# Redesigning an antibody Fv against a Treponema XRE-family regulator

The starting design was an antibody Fv modelled on a Treponema transcriptional regulator that contains an XRE-family helix-turn-helix domain. It sat across a target helix and the loop that follows. All structures and outcomes here came from computation, and no assay measured them.

Target: MEETMGDRIARLMKAKNLSQKEFAQAIESTEASVSRYLSNAREPGAKVLVKIANVLGVTVDEIVGKEDESDFSAEFPRIKLLLARNSKIITNEQKKEIINALLTDSTEDSGETF

Starting design: VH: QVQLQQSGPRLVRPSQTLSLTCAISGDSVSNSKVLWSWIRQSPSRGLEWLGRTYWNRKWINDYAVSVKSRITVNPDTSRNQFTLQLNSVTPEDTALYYCARTTTSPGAFDIWGQGTLVTVSS VL: QSALTQPASVSGSPGQSITISCTGTSSEMADDEGVSWYQQHPDKAPKVLLYEVSERASGVSSRFSGSKSGNTASLTISGLQAEDQADYHCSSEGTKEPAVFGGGTKLTVL

In silico complex, binder last:
């Protein structure tokens, strides 16, 4: 039985001895939203994921994990949503890196500041 | 193509239990990426979310505060459906009842049943 | 009961643009909270138009657009057509319930 994103967040919160109230405050969210993230009723958006990772002292990748690798059709809407939610803060260099990662299976640095 | 088909009686007497069924095709009631809700609509209160069931390592239920003491939402994996039970109904429970699906991302009600008008009357 | 506030009715002529507002609390309309919009024709179930404030559901015309500023989300319908005549509902997450709805707006196309 695989650990879900909510399970990973809950486990890491317990390791840091954080209550839901303390955690909500730390990530600048509400206890209602935290409860929904922990129960997998709603996935956190990209801004919230970064705050969660910072508070728990892990990377976003450690929180997101690998879920259902055999069904990319389930993951595509999530990736699209992350990009749309953060379109104002994602730099053009970051956009190019994301596009390059999708087009190749190797890392390419083709950054452009601004 | 996911479809939700509702069934259940349309007339219920006060103090009795309102029971409705939502049959799912094209998806599984145990799909861990979706949640299954009941929503009702009346002229006085508009659309009102009532409760849900979903699979997250175990079955989880959430219920609206206004009906929490009277409502049960149950999944049925063998028939691929979920049900609404609302106890001790009054005429204020007269409404058009919908079942609906939400995904965990983006979190909108993307599939709705056809609706069942339930009248609570003596 | 917490509910989002919508105007009861709006009207417009074919070809015009109209906007329907949806106002909630600061928590319901926080920057990280999504708003969804539903179209409901008479005797039909609601149909999702927009989610996450501005993302169109599959098959929804680009004439429908959404935005949010402060505690108010807006649905804009451009190039009004007769078939746009319907009820429109907004929804977001509430503090006590995972979904709260606006009271609905009846759009009349004259």

Numbering is sequential along each chain. Binder residues are marked VH or VL, and unmarked residues belong to the target.

VH Leu35 and VH Tyr54 rested against Ala41 in the target loop, VH Tyr54 and VH Asn56 hydrogen-bonded to Ser39, and VH Thr104 paired backbone to backbone with Glu43. VH Arg57 formed a salt bridge with Asp7. VL faced the target's arginines with acidic side chains, notably VL Glu93, which bridged Arg36 and Arg42.

Each round was compared with the baseline, the best design up to that point.

## Round 1: VH 104

Changing VH threonine 104 to asparagine was favored by the calculation. This CDR-H3 residue kept its backbone bond with Glu43, packed against Glu43 in place of Ala41, and gained a hydrogen bond to the Asn40 backbone. The amide probably reached a partner that the shorter hydroxyl could not. The variant became the baseline.

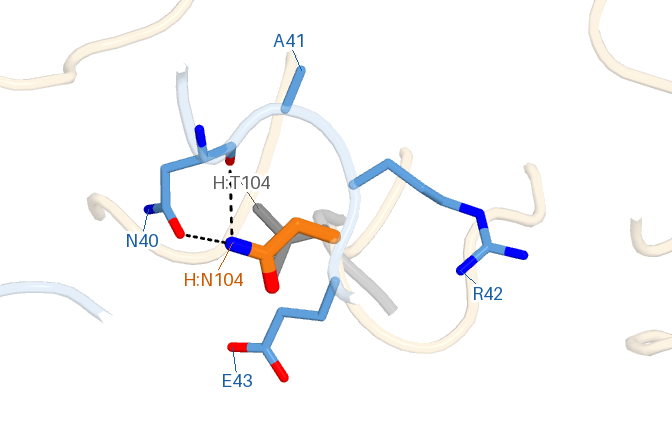
VH threonine 104 (gray) to asparagine (orange), with target Asn40, Ala41, Arg42 and Glu43 in blue. Throughout, dashed lines are the polar contacts of just the one model drawn; the discussion ignores those that don't recur across predictions.

## Round 2: VL 93 and VL 97

VL glutamate 93 to tyrosine and VL glutamate 97 to tyrosine, both in CDR-L3, were disfavored together and dropped. VL Tyr93 still lay against Arg36 and Arg42 but formed no salt bridges, VL Tyr97 lost the backbone hydrogen bond to Arg36, and the pose shifted. Removing negative charge beside these arginines was a likely cost, although neither substitution was tested alone.

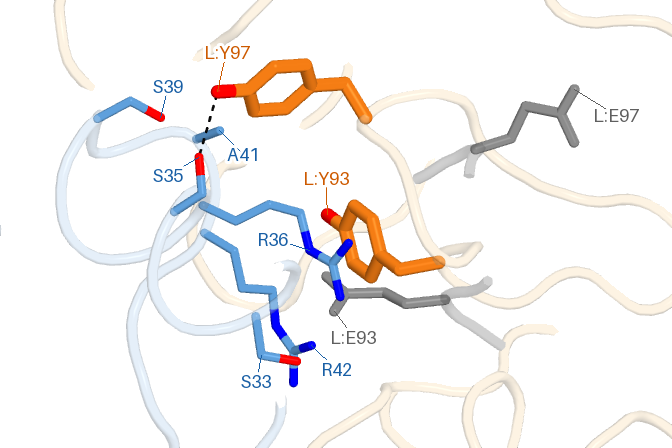
VL glutamates 93 and 97 to tyrosine, near target Arg36 and Arg42.

## Round 3: VH 104 and VL 97

VH asparagine 104 to aspartate came with VL glutamate 97 to glutamine. The calculation strongly disfavored the pair, and the baseline stood. No reliable pose emerged, so the fate of the bonds to Asn40, Glu43 and Arg36 was unknown. Aspartate lacks asparagine's side-chain hydrogen-bond donor and would bring negative charge near Glu43, which may have contributed.

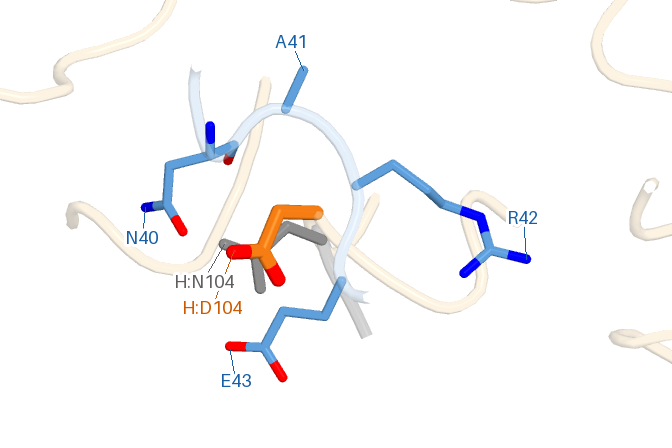
VH asparagine 104 to aspartate, laid onto the earlier pose beside target Asn40 to Glu43.

## Round 4: VH 105 and VL 97

VH serine 105 to tyrosine with VL glutamate 97 to aspartate was favored, and both were carried forward. The CDR-H3 serine had touched only Glu43, whereas the larger ring also reached Arg78. VL Asp97 preserved the backbone bond to Arg36. The extra packing was a plausible source of the gain, but the two effects could not be separated.

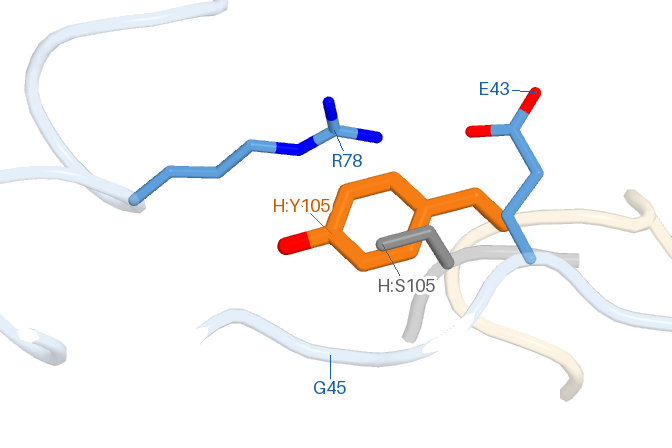
VH serine 105 to tyrosine, with target Glu43, Gly45 and Arg78.

## Round 5: VH 32 and VL 97

This round combined VH serine 32 to arginine with VL aspartate 97 to glycine. It was disfavored, and neither was kept. In CDR-H1, VH Arg32 retained a backbone bond to Asn40 and added a salt bridge with Glu2, while VL Gly97 lost its bond to Arg36. Glycine may have loosened CDR-L3 by more than the new charge pair could repay.

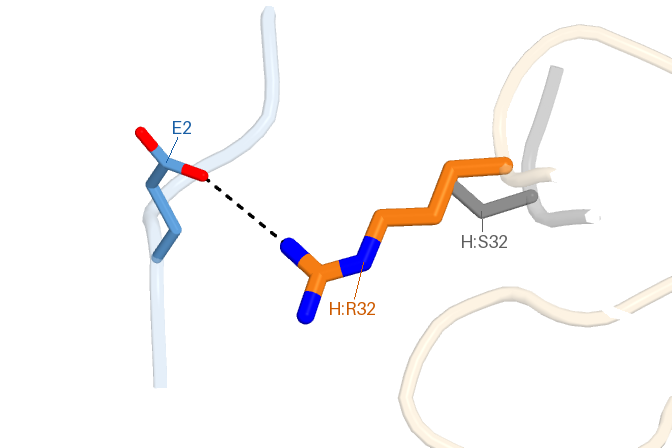
VH serine 32 to arginine, with target Glu2.

## Round 6: VH 57 and VL 33

VH arginine 57 to lysine plus VL glutamate 33 to aspartate was about neutral, so the baseline stayed. In CDR-H2, lysine held the Asp7 salt bridge but lost arginine's bond to the Glu2 backbone. In CDR-L1, the shorter acid touched Gly45 without hydrogen-bonding to it. New bonds from the VH Pro106 backbone to Arg42 and from VL Glu93 to Ser33 may have compensated.

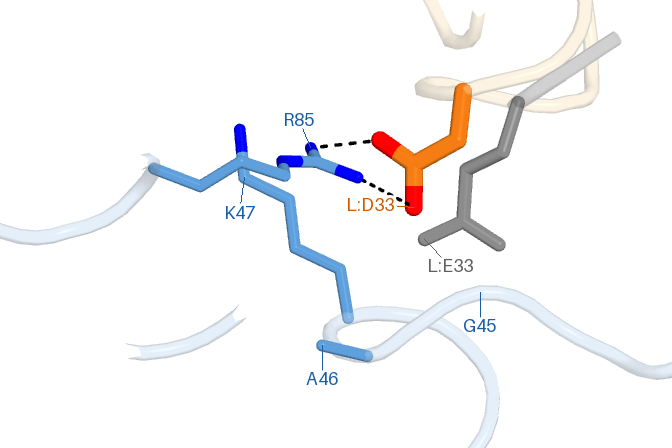
VL glutamate 33 to aspartate near target Gly45, Ala46 and Lys47, with the old binder laid onto the new pose.

## Round 7: VH 104 and VL 97

Pairing VH asparagine 104 to serine with VL aspartate 97 to tryptophan was heavily disfavored, and both were discarded. Serine kept the backbone pairing with Glu43 but gave up the packing there and the hydrogen bonds to Asn40. VL Trp97 still bonded to Arg36 through its backbone. The contacts pointed toward the serine, though a cost from tryptophan's bulk or the lost charge remained possible.

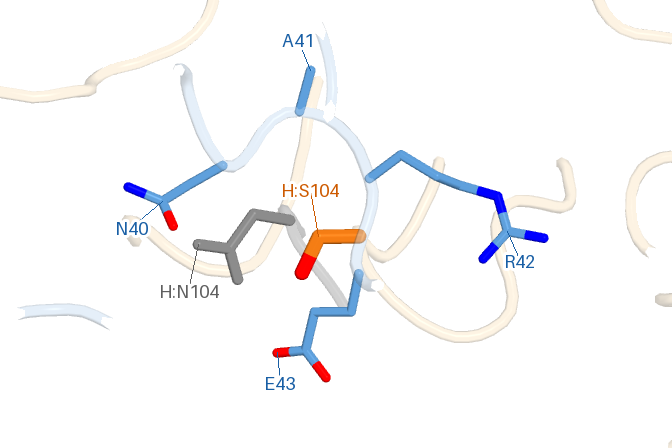
VH asparagine 104 to serine, beside target Asn40 to Glu43.

## Round 8: VH 104

On its own, VH asparagine 104 to phenylalanine was strongly disfavored by the calculation. The variant could not be placed with confidence. A large nonpolar ring presumably fitted poorly where the amide had bonded to Asn40, and asparagine remained.

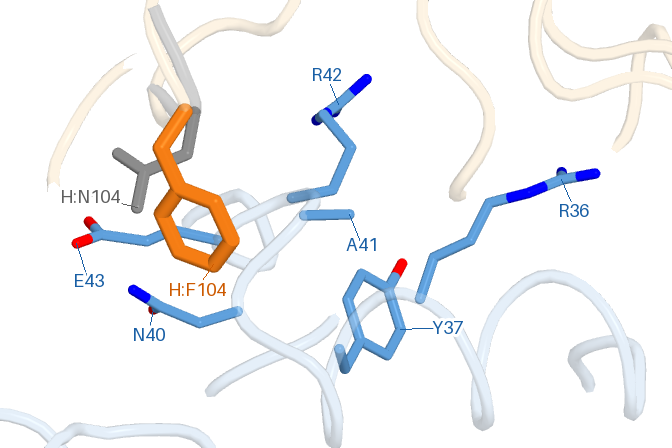
VH asparagine 104 to phenylalanine, laid onto the earlier pose among target Arg36, Tyr37 and Asn40 to Glu43.

## Round 9: VH 57 and VL 55

VH arginine 57 to lysine returned, now with VL glutamate 55 to lysine. The calculation favored this pair, which entered the baseline. VH Lys57 again kept the Asp7 salt bridge and lost the Glu2 bond. VL position 55, in CDR-L2, had no lasting target contact before or after. Elsewhere, VL Glu33 gained packing on Val48 and a bond to its backbone, and VL Thr95 met Thr30. The substituted residues' own contacts did not explain the gain.

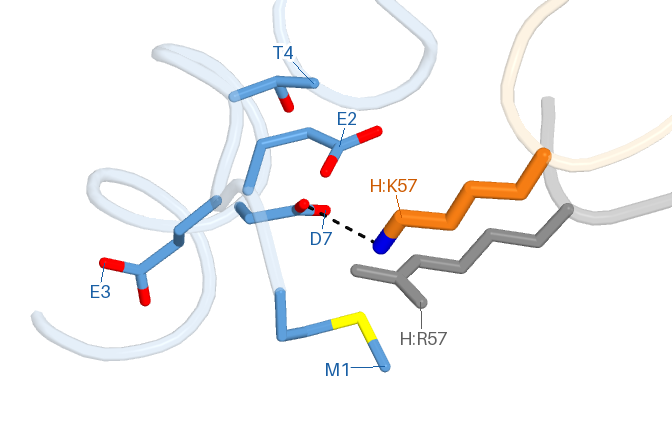
VH arginine 57 to lysine, with target Met1 to Thr4 and Asp7.

## Round 10: VH 35 and VL 31

VH leucine 35 to isoleucine and VL aspartate 31 to tyrosine were disfavored by a wide margin and set aside. In the baseline, the CDR-H1 leucine packed against Ala41 and the CDR-L1 aspartate formed a salt bridge with Arg42. The variant gave no dependable pose. The lost charge, the altered branching beside Ala41, or both could have been responsible.

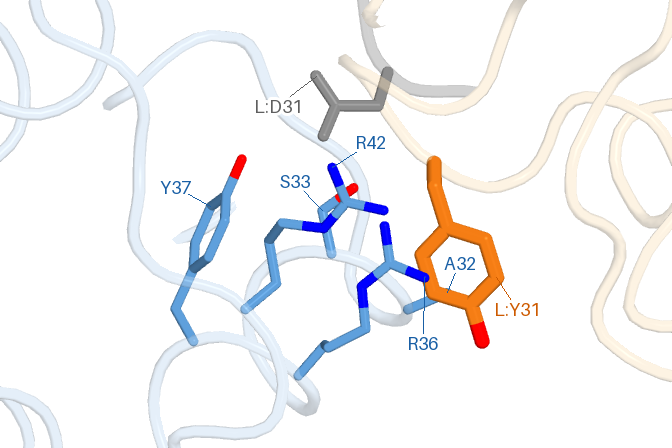
VL aspartate 31 to tyrosine, near target Arg36, Tyr37 and Arg42.

## Round 11: VH 54 and VH 60

Two CDR-H2 substitutions, VH tyrosine 54 to methionine and VH isoleucine 60 to phenylalanine, were strongly disfavored and not adopted. Methionine packed against Asn40 and Ala41 but lost tyrosine's hydrogen bonds to Ser39. VH Ile60 had only grazed Ser39, and phenylalanine made no stable contact. VL Glu33 also let go of Val48, suggesting that the disturbance spread across the interface.

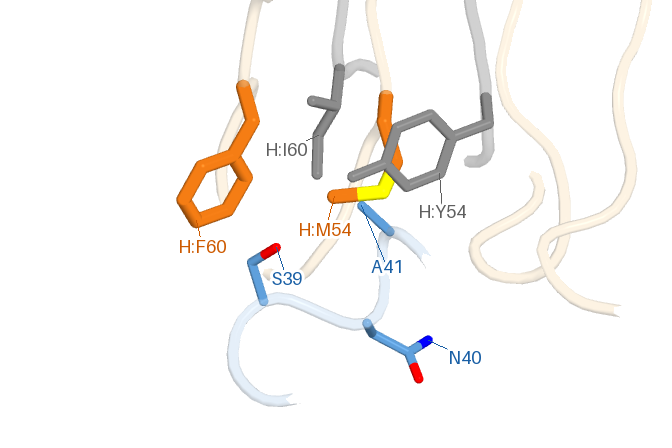
VH tyrosine 54 to methionine and VH isoleucine 60 to phenylalanine, with target Ser39, Asn40 and Ala41.

## Round 12: VH 54

For VH tyrosine 54 to arginine, the calculation was sharply unfavorable, leaving the baseline unchanged. Arginine reproduced the Ser39 bonds and Ala41 packing, so those contacts alone did not explain the result. Nearby, VH Ser32 and VH Asn56 lost contacts with Asn40. A flexible, charged chain may have supported its neighbors less well than the rigid ring.

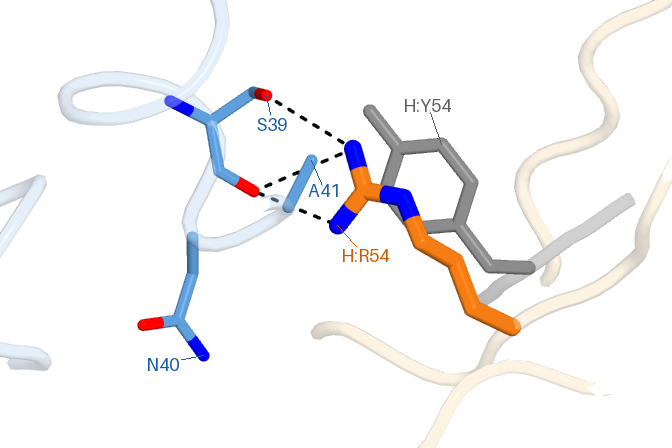
VH tyrosine 54 to arginine, with target Ser39, Asn40 and Ala41.

## Round 13: VH 54

VH tyrosine 54 to asparagine was strongly disfavored, and tyrosine stayed. The pose was too uncertain to read, but the short amide probably could not both reach Ser39 and cover Ala41. Together, the replacements tried here suggested that the site suited a ring and a hydroxyl in combination.

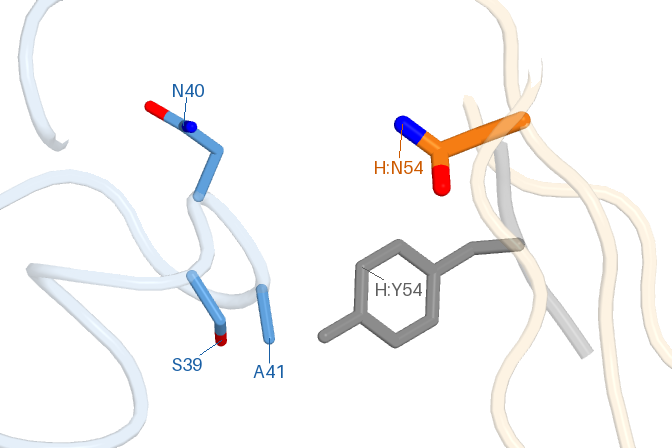
VH tyrosine 54 to asparagine, with target Ser39, Asn40 and Ala41.

## Round 14: VL 33

Tried alone, VL glutamate 33 to aspartate was disfavored and dropped. Glutamate had hydrogen-bonded to the backbones of Gly45 and Val48, at the start of a target helix, and through its own backbone to Arg42. Aspartate, one methylene shorter, only brushed Arg42, Gly45 and Lys47. Reach therefore seemed to matter, and a similar cost may have masked a benefit from VH Lys57 in round 6.

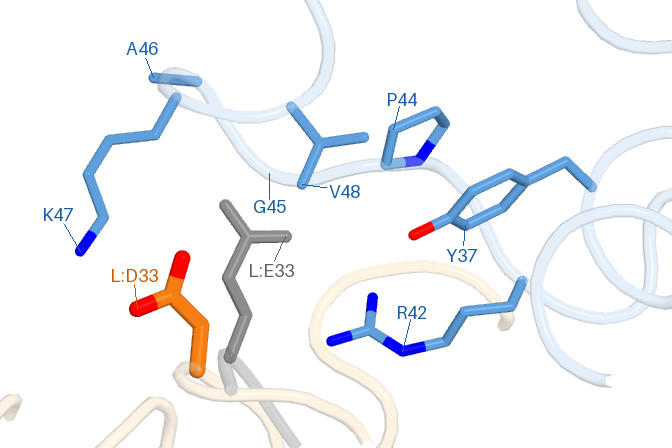
VL glutamate 33 to aspartate, near target Arg42, Gly45, Lys47 and Val48.

## Round 15: VH 52

VH arginine 52 to aspartate, in CDR-H2, was heavily disfavored by the calculation and was not kept. The arginine had sat near the like-charged Arg36, yet aspartate found no steady target partner. The VL Asp31 salt bridge with Arg42, the VL Glu33 bond to Val48 and the VH Asn56 packing on Asn40 all disappeared. The arginine may have helped to organize the binder's own loops.

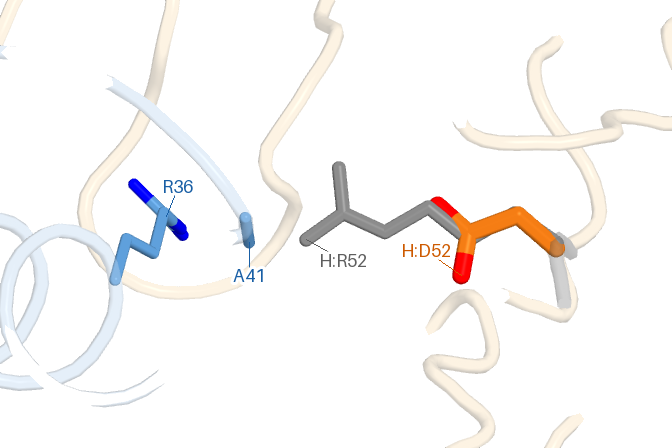
VH arginine 52 to aspartate, with target Arg36 and Ala41.

## The final design

The round 9 design was the best overall, strongly favored over the start and with a confidently predicted interface. It carried VH Lys57, VH Asn104, VH Tyr105, VL Lys55 and VL Asp97.

Final design: VH: QVQLQQSGPRLVRPSQTLSLTCAISGDSVSNSKVLWSWIRQSPSRGLEWLGRTYWNKKWINDYAVSVKSRITVNPDTSRNQFTLQLNSVTPEDTALYYCARTTNYPGAFDIWGQGTLVTVSS VL: QSALTQPASVSGSPGQSITISCTGTSSEMADDEGVSWYQQHPDKAPKVLLYEVSKRASGVSSRFSGSKSGNTASLTISGLQAEDQADYHCSSEGTKDPAVFGGGTKLTVL

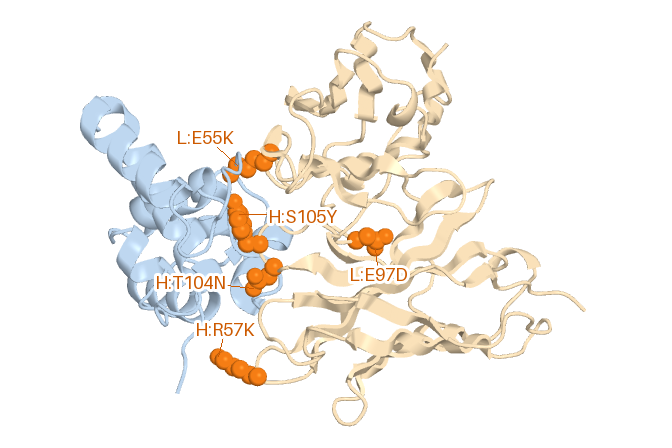
The final complex, with the target pale blue, the binder pale orange and side chains that differ from the start as orange spheres.

## What the predictions favored

Along the target's Ser39 to Glu43 stretch, the predictions favored neutral hydrogen-bonding side chains of particular shapes: tyrosine at VH 54 and asparagine at VH 104. Beside Gly45 and Val48, they preferred glutamate's reach at VL 33.

Evidence elsewhere came from paired substitutions and was less certain. It supported acids at VL 31 and VL 93 facing the Arg36 and Arg42 patch, leucine at VH 35 against Ala41, tyrosine at VH 105 against Glu43, and lysine at VH 57 opposite Asp7.

By the same predictions, the changes to avoid were replacing those VL acids with aromatics, shortening VL Glu33, exchanging VH Tyr54, placing a bulky ring at VH 104, and reversing the charge of VH Arg52 merely because it lay near a target arginine.